Client: My target is an archaeal THUMP domain-containing protein: MEEANLLVTFDPENRFEARYEVEEMLKEVGEEDPNFLCSRVHGLFQLHVDMDPKEIAKKLDSLCREDPSRFWYTYHWIPVEKWCSSTIEEMSRIVKEFAGRIQPEERWRMRIDKRLYEKYHTQELIEELTKHVDRPKVDLENPNKTIRIEIIGERAGLSLLKPREHFSVNDVKDEVLTTKK

My starting minibinder is: RRRYFRDRREEALYELGAIRVNLRRAGSDSEARAELAAALAAFERRYREFVDGDDPEIRDEFERIRAALRRR

Consultant: Every structure and binding effect here is a computed prediction, not a measurement.

Client: In the first round, what happens to binding with V21I, in the binder's first helix?

Consultant: Predicted binding decreases. Neither version has a reliable placement on the target, so contacts cannot explain why. The starting design remains the parent, the best design so far.

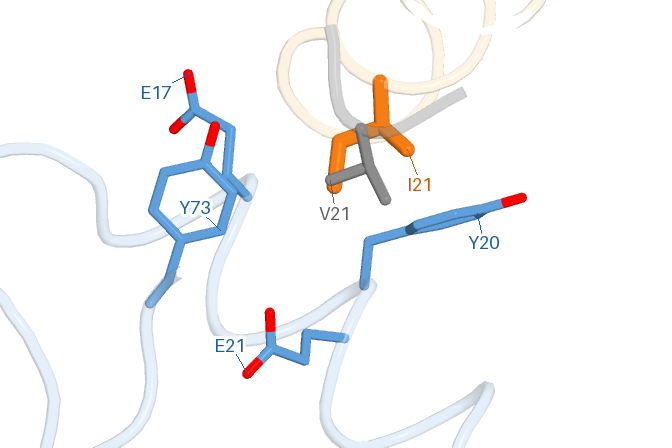
V21I near target Glu17 and Tyr20, with the old side chain gray, the new one orange and target residues blue. In every panel, a dashed line is a polar contact in that particular model; the discussion ignores those that don't recur across predictions.

Client: How does G17A, in the same helix, rank against the parent?

Consultant: Above it in predicted binding, so it becomes the parent. The binder now adopts a defined position, with Ala17 against target Phe16 and Glu17. The added methyl probably supplies packing while steadying the helix.

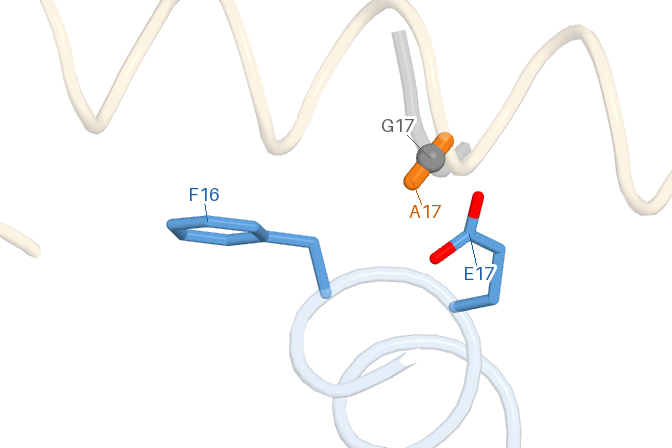
G17A beside target Phe16 and Glu17.

Client: In brief, what is the consequence of A17K?

Consultant: A large predicted decline. Alanine's fit against target Phe16 and Glu17 gives way to an uncertain placement. Lysine could complement the glutamate's charge, but seems too long for this spot.

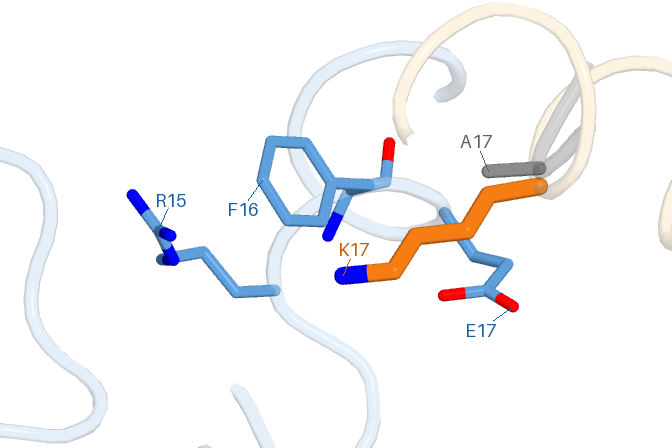
A17K overlaid on the earlier pose, with target Arg15, Phe16 and Glu17.

Client: What is the expected outcome of Y4N, in the binder's opening loop?

Consultant: Likely comparable to the parent, which stays. Tyr4 hydrogen-bonds to target Glu23, rests against it, and makes a backbone hydrogen bond to target Arg19. Asn4 only grazes that arginine, so those interactions appear dispensable.

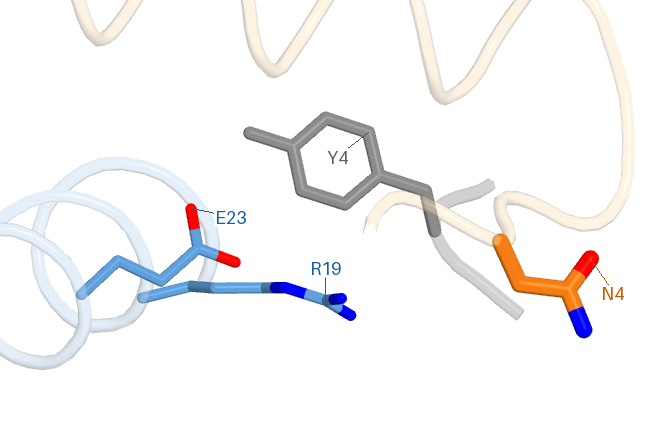
Y4N with target Arg19 and Glu23.

Client: Does R20W, in the first helix, improve binding?

Consultant: No, predicted binding stays about the same, and the parent stands. Arg20's salt bridge and packing with target Glu17 give way to faint tryptophan contacts with Glu17 and Tyr73. Binder Arg2 also loses its salt bridge to target Asp33, while binder Arg25 loses its hydrogen bond to target Arg70 and sits near that residue's positive charge. These losses leave the even outcome unexplained.

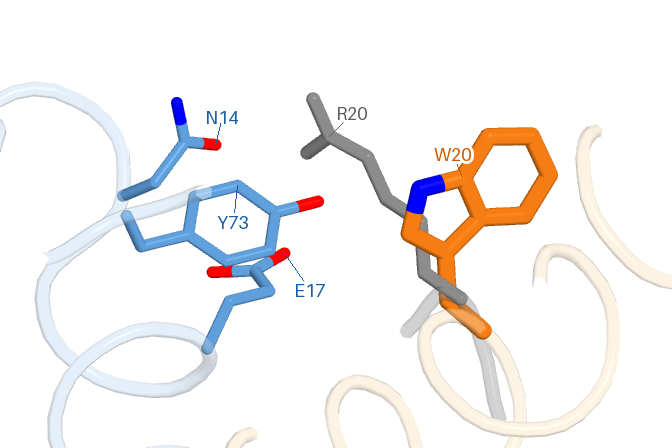
R20W with target Asn14, Glu17 and Tyr73.

Client: Does R25Y, further along that helix, make a weaker binder?

Consultant: Yes, a far weaker one is predicted. Arg25 hydrogen-bonds to the backbone of target Arg70, whereas the variant has no dependable placement. A rigid ring probably cannot reproduce arginine's flexible reach.

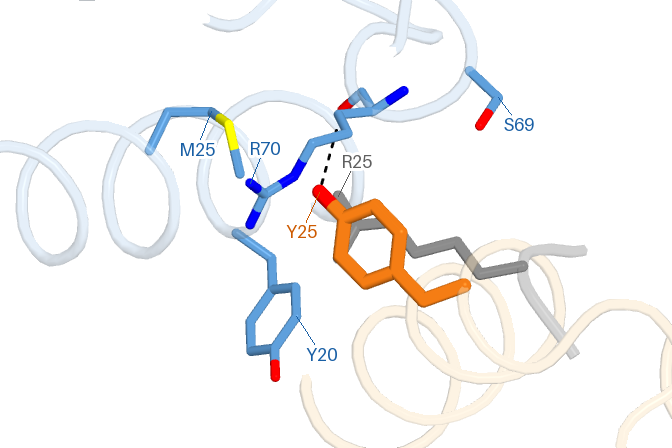
R25Y with target Tyr20, Ser69 and Arg70.

Client: What happens if A17R and A18D enter the first helix together?

Consultant: Modelled binding decreases sharply. Ala17 lies against target Phe16 and Glu17, and Ala18 against target Tyr20, but the variant docks uncertainly. Larger, charged groups may suit these aromatic contacts poorly, though neither substitution can be blamed alone.

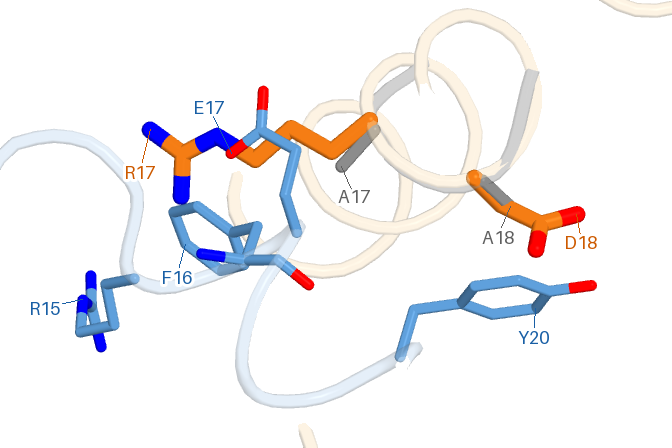
A17R and A18D overlaid on the earlier pose, with target Phe16, Glu17 and Tyr20.

Client: Where does E10K, early in the first helix, rank?

Consultant: Below the parent in predicted binding. Glu10 forms a salt bridge with target Arg15 and leans on target Phe16; with lysine, no clear arrangement emerges. Repulsion from that arginine is a plausible cause.

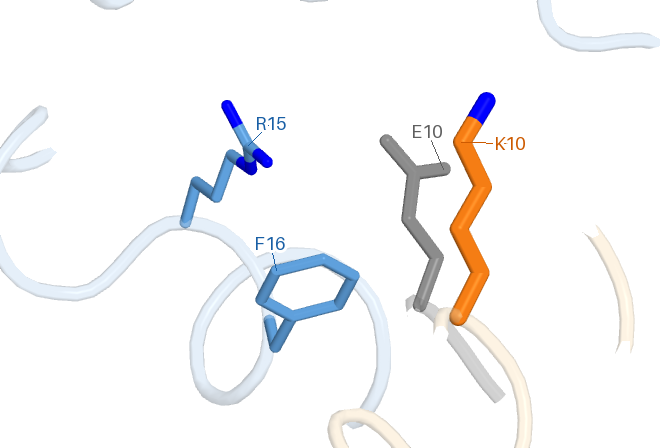
E10K beside target Arg15 and Phe16.

Client: What is the short verdict on Y4N with E10D?

Consultant: A predicted improvement, and both carry forward. Asn4 gives up tyrosine's hydrogen bonds and merely brushes target Arg19 and Phe36. Asp10 still meets target Phe16 but lacks the salt bridge to target Arg15. Since Y4N alone is neutral, the shorter acid seems responsible, at least in this pairing, though the contacts don't show why.

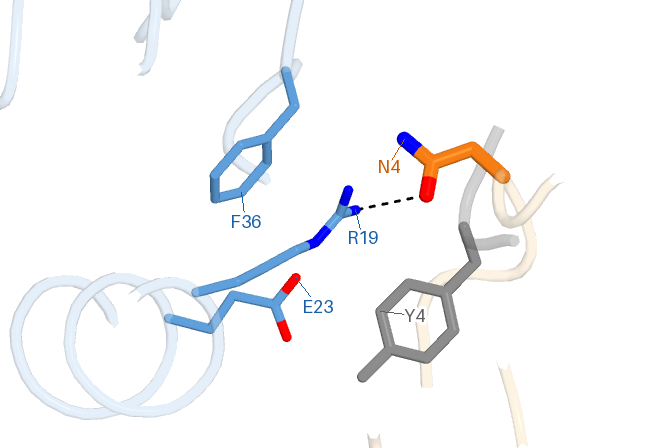
Y4N with target Arg19, Glu23 and Phe36.

Client: What should I expect from L13V, in the first helix?

Consultant: Binding is expected to be severely impaired. Leu13 rests on target Phe16, while the variant finds no settled position. Valine branches close to the backbone, which may compromise both the helix and its fit against the ring.

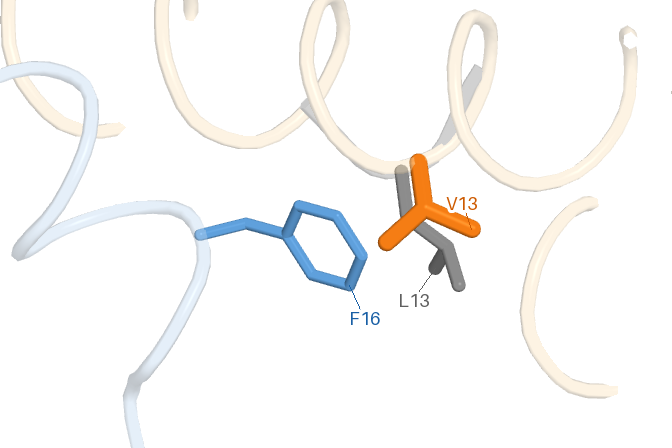
L13V beside target Phe16.

Client: Does R2N, in the opening loop, improve binding when paired with A17G?

Consultant: No, predicted binding is far worse. The parent has Arg2 paired with target Asp33 and Ala17 against target Phe16 and Glu17; the variant cannot be placed reliably. The earlier G17A round makes the missing methyl a suspect, but this round doesn't separate the substitutions.

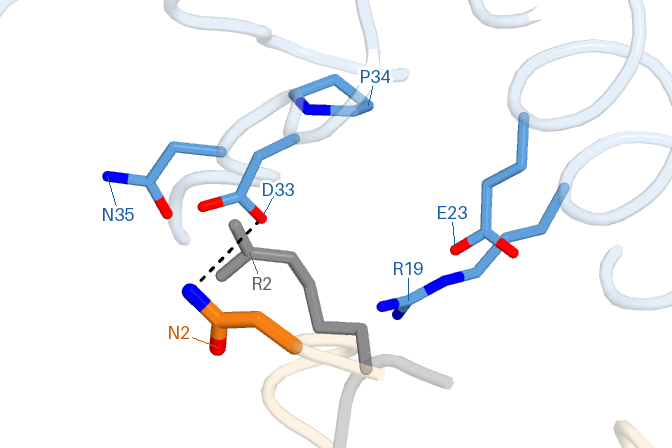
R2N with target Asp33, Pro34 and Asn35.

Client: Would R2E with L13A weaken the binder?

Consultant: Yes, it is predicted to be weaker. Glu2 loses arginine's salt bridge to target Asp33 and only skims target Ser39. Ala13 still contacts target Phe16, as leucine does. The charge reversal, the smaller hydrophobic group or both could be responsible.

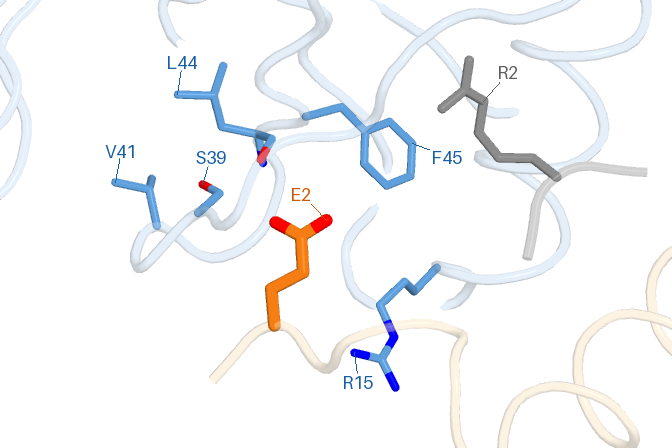
R2E with target Arg15 and Ser39, the old binder overlaid on the new pose.

Client: What happens with E61R, in the binder's third helix?

Consultant: Predicted binding increases greatly, giving a new parent. Glu61 sits near the like-charged target Glu17, whereas Arg61 forms a salt bridge with it. Turning repulsion into attraction probably explains the gain.

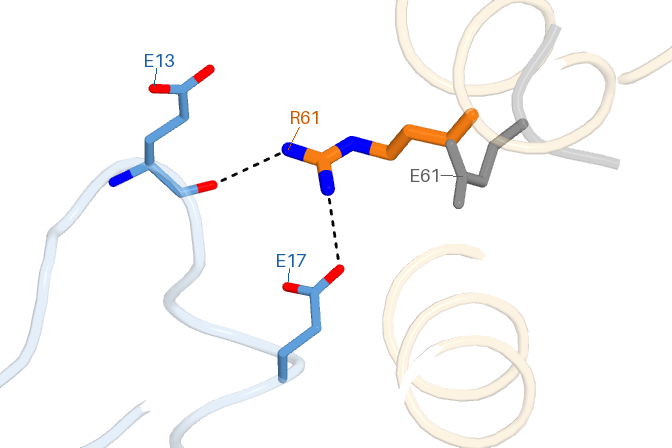
E61R with target Glu13 and Glu17.

Client: How does A17V rank against this parent?

Consultant: Far below it in computed binding. Val17 keeps alanine's contacts with target Phe16 and Glu17 and adds Tyr20, but the binder shifts. Its Phe5 leaves target Phe16 and Arg19, and its Asp10 also leaves Phe16. Even modest extra bulk here seems to disrupt packing elsewhere.

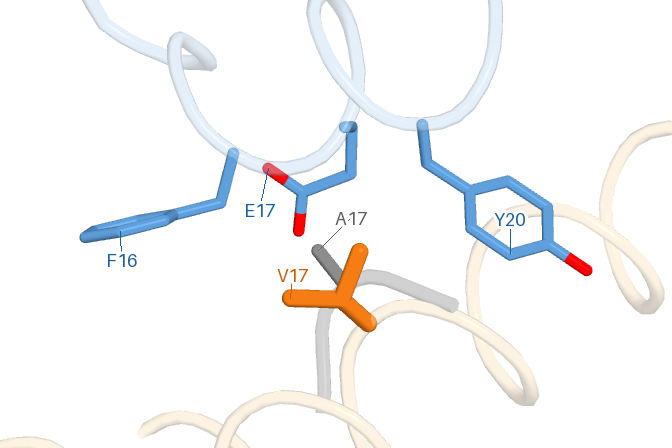
A17V with target Phe16, Glu17 and Tyr20.

Client: Briefly, what does R20W do in the current parent?

Consultant: It brings a predicted improvement and is kept. Arg20's hydrogen bond to target Asn14, and its packing and salt bridge with target Glu17, give way to a hydrogen bond from Trp20 to target Tyr73. Binder Arg64 now pairs with Glu17. The same substitution is neutral earlier, so perhaps the third helix's arginines now satisfy that acid and free position 20.

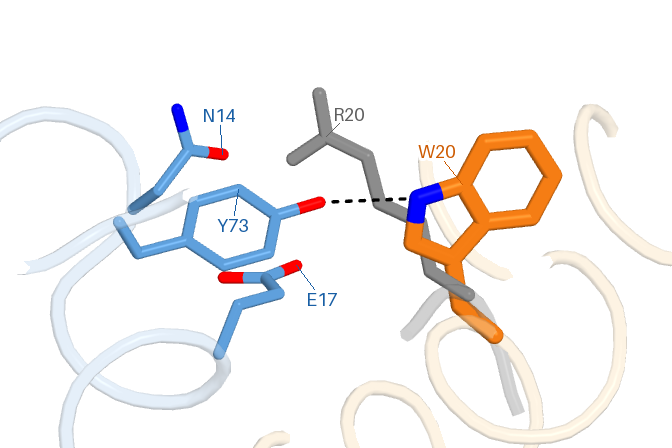
R20W beside target Asn14, Glu17 and Tyr73.

Client: What is the expected outcome of V21N?

Consultant: Likely improved, and it becomes the parent. Val21 lies against target Glu17 and Tyr20; Asn21 keeps the tyrosine contact and hydrogen-bonds to the glutamate's backbone. Binder Arg25 also gains a hydrogen bond to target Ser69 and packing against target Arg70. The site seems to reward an amide's hydrogen bonding, which neither valine nor isoleucine offers.

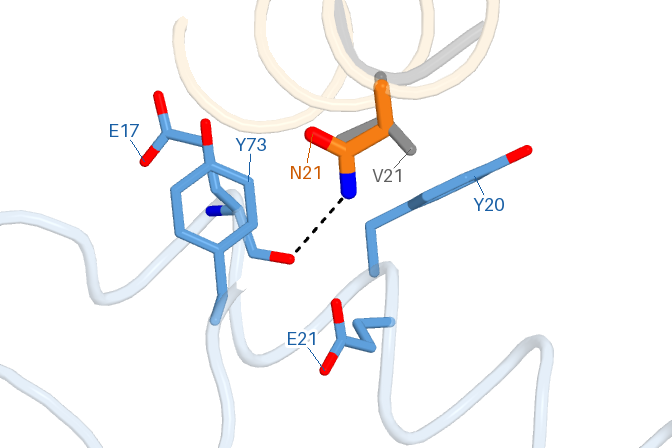
V21N with target Glu17, Tyr20 and Tyr73.

Client: Do R24K, in the first helix, and R61K together improve binding?

Consultant: No, modelled binding falls steeply. Arg24 hydrogen-bonds to the backbone of target Ser69 and rests on target Trp72; Arg61 bonds to the backbone of target Glu13 and pairs with target Glu17. Neither lysine holds a lasting contact. The binder moves, separating its Phe5 from target Phe16 and Arg19, and its Arg25 from target Arg70. Charge alone seems insufficient at one or both positions, where arginine's flat tip offers broader hydrogen bonding.

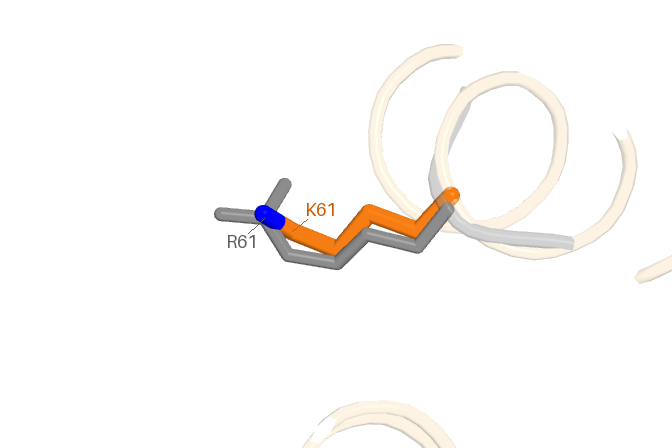
R61K, with the old binder overlaid on the new pose.

Client: Which design is best overall?

Consultant: The one carrying Y4N, E10D, G17A, R20W, V21N and E61R. It ranks far above the start, with a confidently predicted interface: RRRNFRDRRDEALYELAAIWNNLRRAGSDSEARAELAAALAAFERRYREFVDGDDPEIRDRFERIRAALRRR

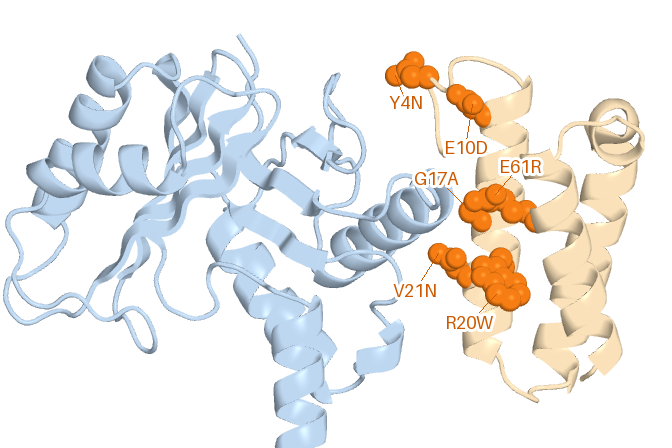
The final complex, with the target pale blue, the binder pale orange and side chains that differ from the start as orange spheres.

Client: What does this target want from a binder?

Consultant: The predictions favor a helix fitted closely against target Phe16 and Tyr20. Binder Phe5, Leu13, Tyr14 and Ala17 gather around the phenylalanine, while Tyr14, Ala18 and Asn21 meet the tyrosine. Position 17 does best with alanine, 13 with leucine and 10 with an acid; in the final design, Asp10 pairs with target Arg15.

Around that core, they favor hydrogen bonds from Trp20 to target Tyr73 and from Asn21 to the backbone of target Glu17. Arginines serve both flanks: binder Arg61 and Arg64 pair with target Glu17, while binder Arg24 and Arg25 engage the target stretch from Asp67 to Trp72. Binder position 4 appears tolerant.

In the binder, the predictions disfavor glycine or bulkier residues than alanine at 17, valine at 13, tyrosine at 25, lysines replacing both Arg24 and Arg61, and like charges facing target Arg15 or Glu17.